Client: The target is a DNA-binding protein from Acidobacteriota: MMLGKDTDTSQDPLSIARIRDLFLHPRPTYMPAAAAEAIGMSVEDVEGWMEVGELEGIVAAGAVVLPWDELVSFAMGFWEQADIEAALGADAADALPELLLLCDLEVRIPRIEVVALERLAARDGKSVDAVLASELRDLVSAQSEWLSRVIPGFEAALAWPY

The starting nanobody, numbered sequentially along its chain, is: QVQLVESGGGSVQAGGSLRLSCAASGKGPKPLAMGWFRQAPGKEREGVAALTTRKRTTYYADSVKGRFTVSLDNAKNTVYLQMNSLKPEDTALYYCAATSPGGSDLLDPDLYTYWGQGTQVTVSA

Predicted starting complex, target first:
């Protein structure tokens, strides 16, 4: 039995090819076997997630299929944004809304917070960027009603890929 | 390696409440489901409660429905089990577990790859 895929956090060529195909060559819907291939999962696992409702299928032409937006939303639960953008490279702006692209932010904050972030990231096996982004998302979400009124495209970007 | 650490166990009288916590740390794939399992002396490990991490769909063993609530905080690395109206038959070693593989029975321990060391819950009559 494989010890799950818990130790494979690197971007191997198959994962890069899958990300590129899913984001740059979307199909409107995916049969479960095609979805499995697209995200690097067995078809049995995909069907299991469909049965419990974590992947929501629709009926099209007498078959249960997965819409592209549902499959992307599911995949983004286990593909990190940084890995997605690294795999897409220069094509990232063609595949993702501009508001969702990673960008740099320069800040000056007390050293104690920087050291704390580094230790929390190391403890959790995450980048400092991921730890901070999660907290910033909470802040932004709490203000989303106002932000949707003042930032063009904000609501659509939050709802993406739907 | 992903490490799961449970806390919050202890002794209470029947009718009492406890809240268990499970913190995930270390490197590894993001879990798609997390769950709580328990094992009483002389019995097999059984699923208690589980949830999916994206849509937060919850599953409970019949014996705990209405009394236990599983939840996941915004950090997505900590799962909780709120246990209310505790009964002596809830006495067990409680384990936290996490999985990336899919399956149709999230209370099946064979689906789970990562396991904690367990925390003891004792409910006296």
């Amino acid at each position: 039995m494989m010890l799950g895929k818990d130790t494979d956090t690197s971007q191997d060529p198959l994962s890069i090819a899958r990300i590129r195909d899913l984001f740059l060559h979307p199909r409107p819907t995916y049969m479960p076997a095609a979805a499995a291939e697209a995200i690097g999962m067995s078809v049995e696992d995909v069907e299991g997630w469909m049965e419990v409702g974590e992947l929501e299928g629709i009926v099209a032409a007498g078959a249960v299929v997965l819409p592209w937006d549902e499959l992307v939303s599911f995949a983004m639960g286990f593909w990190e944004q940084a890995d997605i953008e690294a795999a897409l490279g220069a094509d990232a702006a063609d595949a993702l809304p501009e508001l969702l692209l990673l960008c740099d932010l320069e800040v000056r904050i007390p050293r104690i917070e920087v050291v704390a972030l580094e230790r929390l990231a190391a403890r959790d096996g995450k980048s400092v960027d991921a730890v901070l982004a999660s907290e910033l998302r909470d802040l932004v979400s709490a203000q989303s009603e106002w932000l949707s009124r003042v930032i063009p495209g904000f609501e659509a970007a939050l709802a993406w890929p739907y | 390696q992903v490490q799961l650490v449970e806390s919050g166990g202890g002794s209470v009288q029947a009718g009492g409440s406890l809240r268990l916590s499970c913190a995930a740390s270390g490197k590894g794939p993001k879990p798609l489901a997390m769950g709580w399992f328990r094992q009483a002396p002389g019995k097999e490990r059984e699923g208690v409660a589980a949830l999916t991490t994206r849509k937060r769909t919850t599953y409970y063993a019949d014996s705990v429905k209405g009394r236990f609530t599983v939840s996941l905080d915004n950090a997505k690395n900590t799962v909780y089990l709120q246990m209310n109206s505790l009964k002596p038959e809830d006495t067990a070693l409680y384990y936290c577990a996490a999985t990336s593989p899919g399956g149709s029975d999230l209370l099946d321990p064979d689906l789970y790859t990562y396991w904690g060391q367990g925390t003891q819950v004792t409910v006296s009559a």

Consultant: All structures and binding outcomes here are computed predictions, not measurements.

Client: The first step is S100N/P101A in CDR3, where Ser100 grazes target Trp49 and Pro101 grazes target Asp45 and Trp49. Is the prediction better, worse or a tie?

Consultant: Better, so this becomes the parent sequence. Both new residues touch the target only lightly, while binder Arg54 gains a salt bridge to target Glu54. The loop may settle more comfortably, but neither edit can be credited alone.

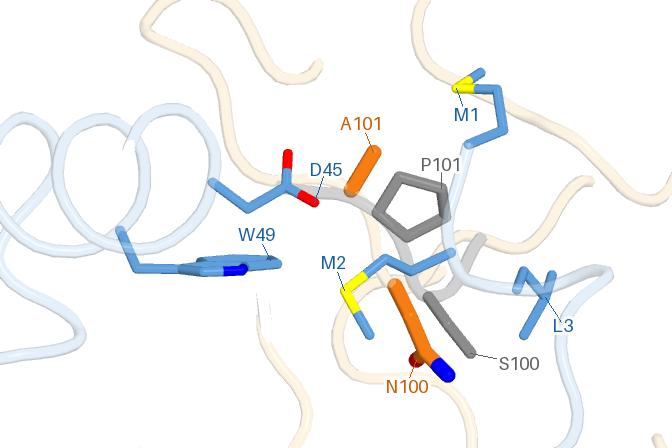
S100N/P101A near target Asp45 and Trp49, with old side chains gray, new ones orange and target residues blue. These views use one predicted model apiece and draw its polar contacts as dashes; the text follows the consensus of the predictions, so the two can differ.

Client: Next is T52K/A98G. Thr52 in CDR2 rests against target Glu54 and hydrogen-bonds to it; Ala98 has no steady contact. A predicted gain or loss?

Consultant: A large loss, with no reliable pose to interpret. Lysine may be too long despite its complementary charge, or glycine may loosen the base of CDR3.

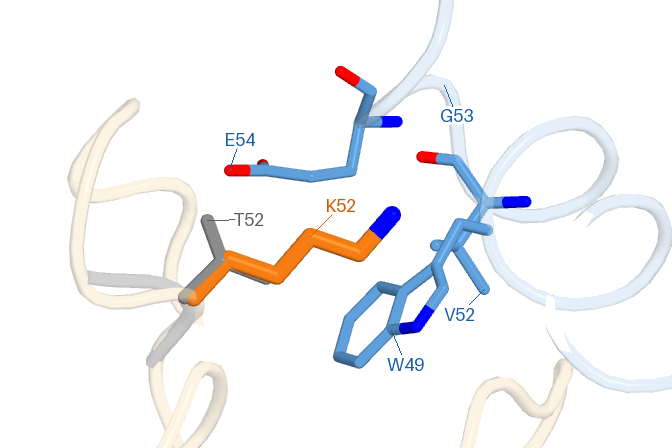
T52K laid onto the earlier pose, near target Trp49 and Glu54.

Client: Binder Gly102 makes a backbone hydrogen bond to target Asp45. Is G102Y good or bad for predicted binding?

Consultant: Very bad. Tyrosine keeps the bond and leans on target Asp45 and Gly48, but binder Ser104 loses target Glu51, and binder Arg54 loses a salt bridge. There is probably little room against this helix.

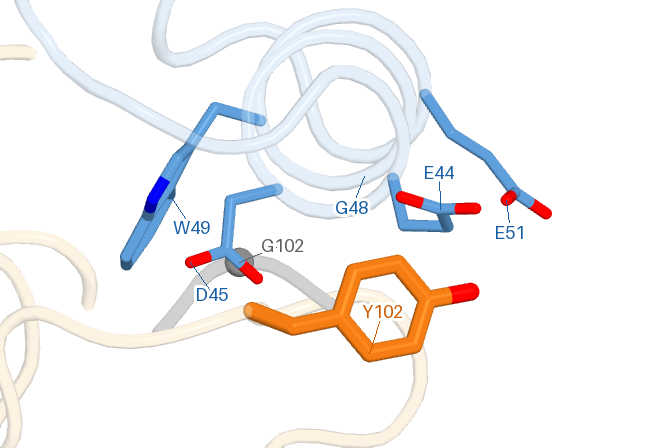
G102Y beside target Asp45 and Gly48.

Client: Take G26V/R54H. Gly26 in CDR1 bonds to the backbone of target Asp124. Arg54 in CDR2 forms salt bridges with target Glu54 and Glu70 and contacts Ser73 and Phe74. Is the variant predicted to be stronger or weaker?

Consultant: Weaker. The pose shifts and Val26 has no steady contact. His54 keeps target Ser73 and Phe74 but neither salt bridge, plausibly because it is shorter and mostly uncharged. Either edit could be responsible.

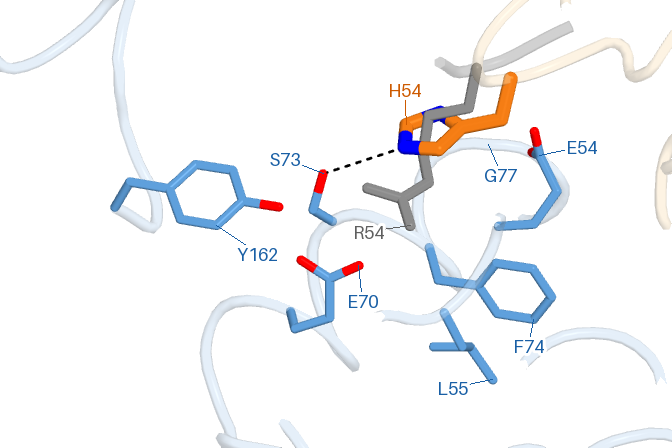
R54H among target Glu54, Glu70, Ser73 and Phe74.

Client: What happens to modelled binding with T52S/Y114S? Binder Thr52 bonds to target Glu54, while Tyr114 has no lasting contact.

Consultant: It weakens. Ser52 keeps threonine's contacts, yet binder Arg54 and Lys55 lose backbone bonds to target Glu54. The missing methyl or aromatic ring may have supported the loops.

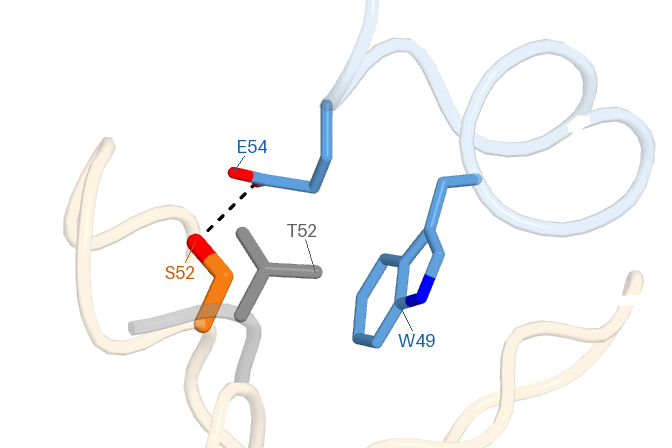
T52S near target Trp49 and Glu54.

Client: Is K27M/K30M/S104D/L106K worth pursuing? In CDR1, Lys27 touches target Gly125 and Lys30 brushes Gly77 and Phe78. In CDR3, Ser104 meets target Glu51 and Leu106 meets Trp49.

Consultant: No, it is predicted to bind far worse. CDR1 gains backbone bonds, but binder Asp104 puts a negative charge beside target Glu51, and Lys106 brings a charge toward target Trp49. Repulsion is a reasonable suspect, though four edits blur the cause.

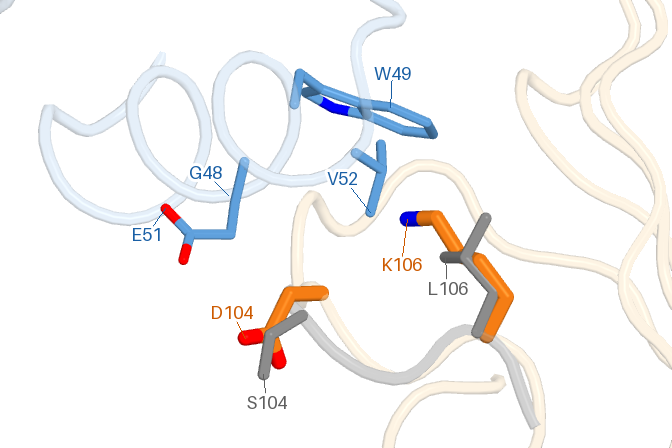
S104D/L106K near target Trp49 and Glu51.

Client: Now M34F/T57R/G103S/Y112F. Binder Met34 and Thr57 have no steady contacts, Gly103 skims target Gly48 and Val52, and Tyr112 skims target Met1. Does the prediction say better, worse or tie?

Consultant: Better, and all four carry forward. In a shifted pose, binder Arg57 bonds to the backbone of target Gly53 and forms a salt bridge with Glu56. Ser103 touches lightly, and neither phenylalanine makes steady contact. Arginine suits this acidic loop, but its share of the gain is unknown.

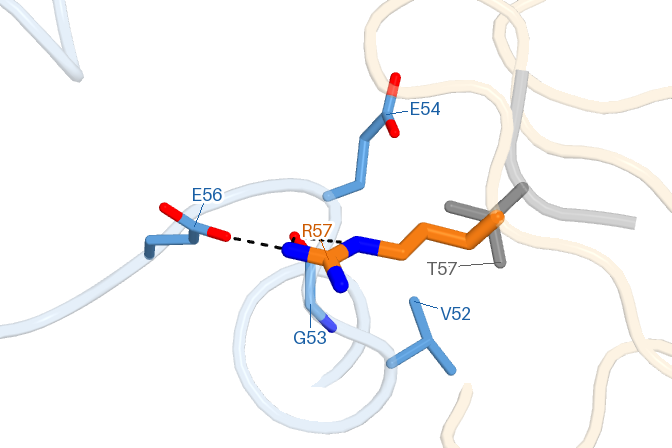
T57R beside target Gly53 and Glu56.

Client: Would R54G/L106Y be a computed gain or loss? Binder Arg54 engages target Glu54, Glu70, Ser73, Phe74 and Tyr162; Leu106 lies against target Val52.

Consultant: A large loss. Tyr106 reaches target Trp49 and Val52, but Gly54 retains only a faint touch on target Glu54. Removing arginine's network is the likeliest cause.

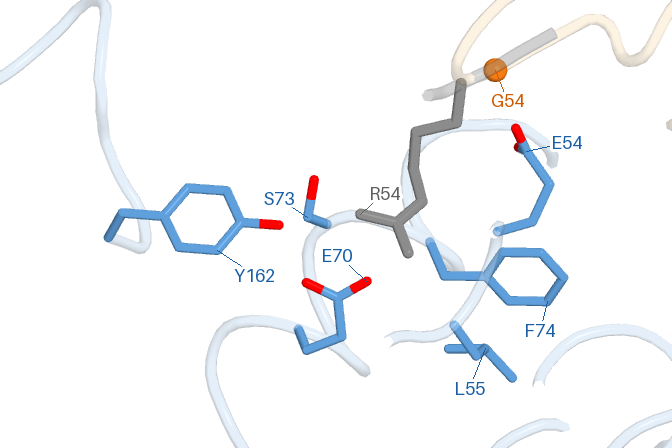
R54G with target Glu54, Glu70, Ser73, Phe74 and Tyr162.

Client: Binder Ala33 sits against target Trp49, and Arg57 holds target Gly53 and Glu56. Is A33W/R57S expected to be good or bad?

Consultant: Very bad. Trp33 touches target Trp49 and Val52, while Ser57 bonds only to target Glu54. The pose moves and binder Tyr59 loses target Val52. The bulky indole may force the rearrangement, although the lost salt bridge could also matter.

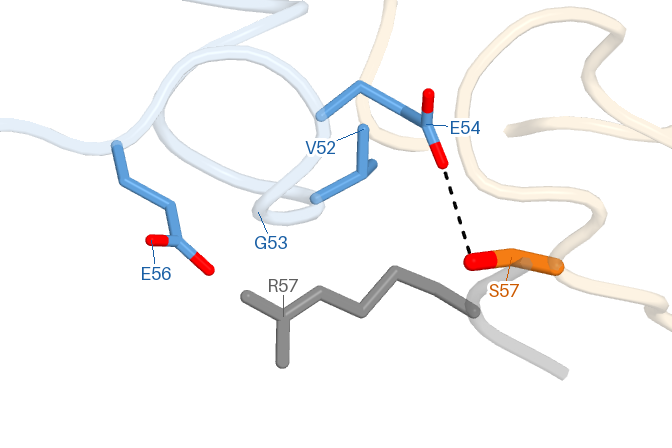
R57S near target Gly53, Glu54 and Glu56.

Client: Consider K27G/T52V/S104F/L106A. Binder Lys27 grazes target Gly125, Thr52 bonds to target Glu54, and Ser104 and Leu106 meet target Glu51 and Val52. A stronger or weaker binder in the prediction?

Consultant: Much weaker, with a shifted pose. Gly27 touches lightly and Phe104 still meets target Glu51. Val52 on the binder lacks the hydroxyl for the hydrogen bond, and Ala106 loses contact. Both losses plausibly contribute.

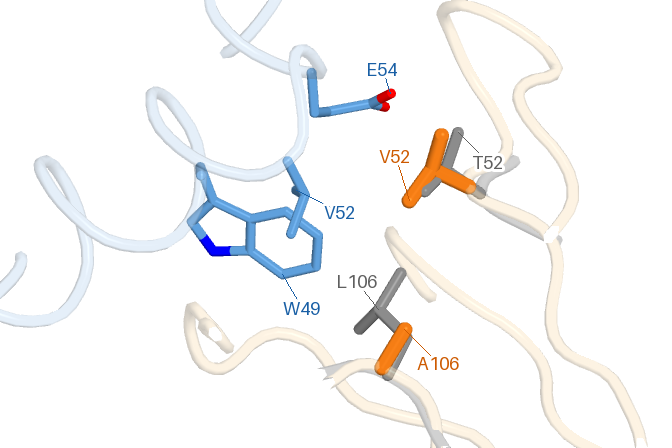
T52V/L106A near target Val52 and Glu54.

Client: What happens to predicted binding with T53D/G102P? Binder Thr53 brushes target Glu54, and Gly102 bonds to target Asp45.

Consultant: It gets weaker. Pro102 contacts target Asp45, Gly48 and Trp49, but has no backbone NH to donate, and the bond disappears. Binder Asp53 also brings negative charge near target Glu54. Either may hurt.

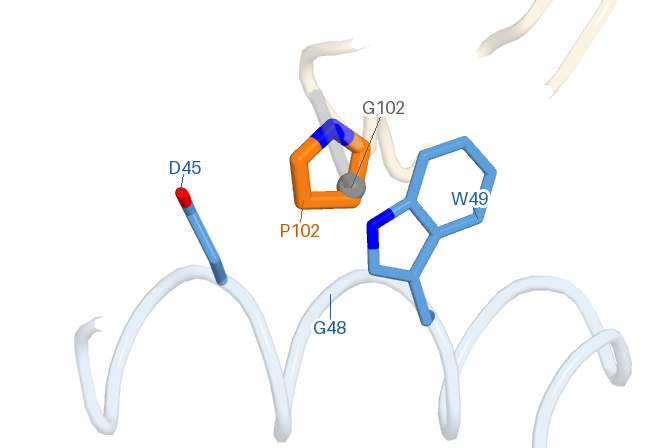
G102P against target Asp45, Gly48 and Trp49.

Client: Is A33L worth pursuing? Ala33, in CDR1, contacts target Trp49.

Consultant: Yes, it is predicted to bind better and becomes the parent sequence. Leucine keeps that contact as the pose shifts. Binder Gly26 and Lys30 gain bonds to the backbones of target Asp124 and Met76, while Arg54 and Lys55 each lose one to target Glu54. Leucine probably fills the space beside Trp49 better than alanine, without tryptophan's bulk.

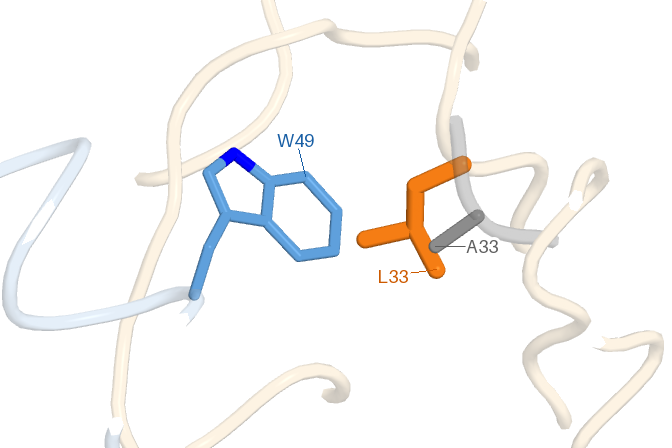
A33L beside target Trp49.

Client: Next, R54K/R57N/N100S/T113D. Binder Arg54 now engages target Glu54, Ser73, Phe74, Gly77 and Tyr162, and Arg57 forms salt bridges with target Glu54 and Glu56. Asn100's backbone bonds to target Trp49, and Thr113 bonds to target Gly4. Predicted better, worse or tied?

Consultant: Far worse. Lys54 keeps only a bond to target Ser73, and Asn57 one to target Glu54. Ser100 and Asp113 lose their bonds. Positive charge alone seems unable to replace arginine's flat group of hydrogen-bond donors at 54, though the edits are confounded.

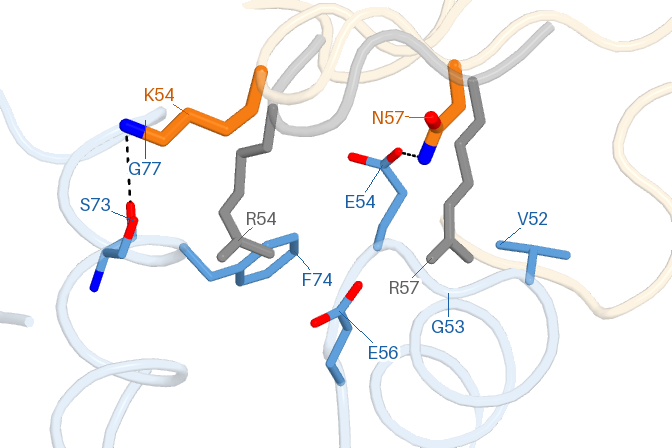
R54K/R57N near target Glu54, Glu56 and Ser73.

Client: And R57T/N100S, where the old residues have those same salt bridges and that bond to target Trp49? A modelled gain or loss?

Consultant: Neither, so the parent sequence stays. Both new residues make only glancing contact, while binder Lys55 regains a backbone bond to target Glu54. Arg57 and Asn100 therefore look dispensable here, which points the previous loss toward R54K or T113D, without clearing Asn57.

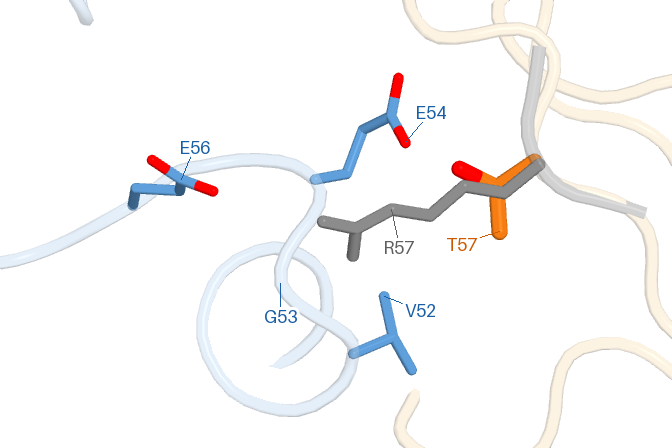
R57T near target Glu54 and Glu56.

Client: Binder Ser104 rests against target Glu51. Is S104G good or bad for predicted binding?

Consultant: Bad. Glycine makes no steady contact, and binder Arg57 loses its bond to target Val52, despite some gains elsewhere. Serine probably supplies a small contact and restrains the loop.

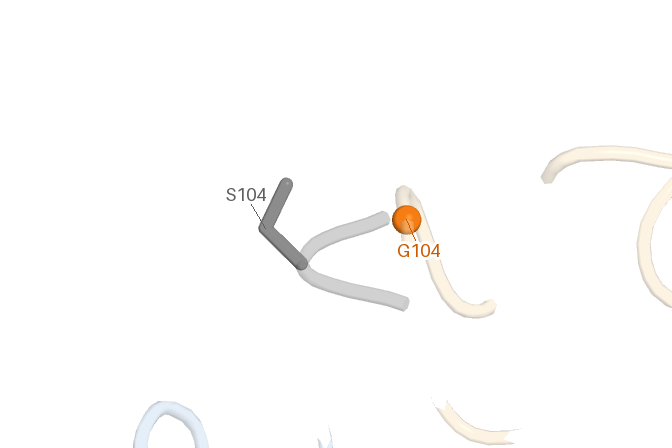
S104G with the old binder laid onto the new pose, where no target residue is close enough to be drawn.

Client: Which design comes out best overall?

Consultant: The one carrying S100N/P101A, M34F/T57R/G103S/Y112F and A33L. It is predicted to bind far better than the start, with a confidently modelled interface: QVQLVESGGGSVQAGGSLRLSCAASGKGPKPLLFGWFRQAPGKEREGVAALTTRKRRTYYADSVKGRFTVSLDNAKNTVYLQMNSLKPEDTALYYCAATNAGSSDLLDPDLFTYWGQGTQVTVSA

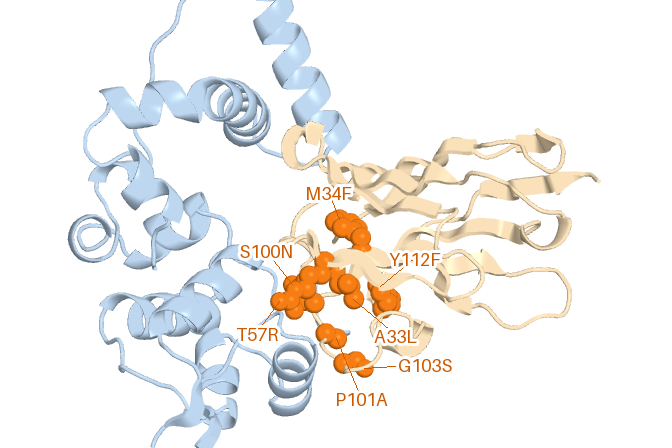
The final complex, with the target pale blue, the binder pale orange and side chains that differ from the start as orange spheres.

Client: What does this target want from a binder?

Consultant: The predictions favor hydrophobic side chains against target Trp49, Val52, Phe74 and Phe78, supplied by binder Leu32, Leu33 and Leu106. The clearest single gain is leucine at 33.

For target Glu54, Glu56 and Glu70, they favor a positively charged, hydrogen-bonding CDR2. Binder Arg54 and Thr52 look worth keeping: every variant replacing either fares worse, though always alongside other edits. Lys55 supplies salt bridges, while Arg57 appears optional.

Along the target helix from Asp45 to Glu51, they favor small residues: glycine at binder 102 and serine at 104. They disfavor tyrosine at 102 and glycine at 104 and, less certainly, proline at 102, tryptophan at 33 and acidic residues facing the target's glutamates.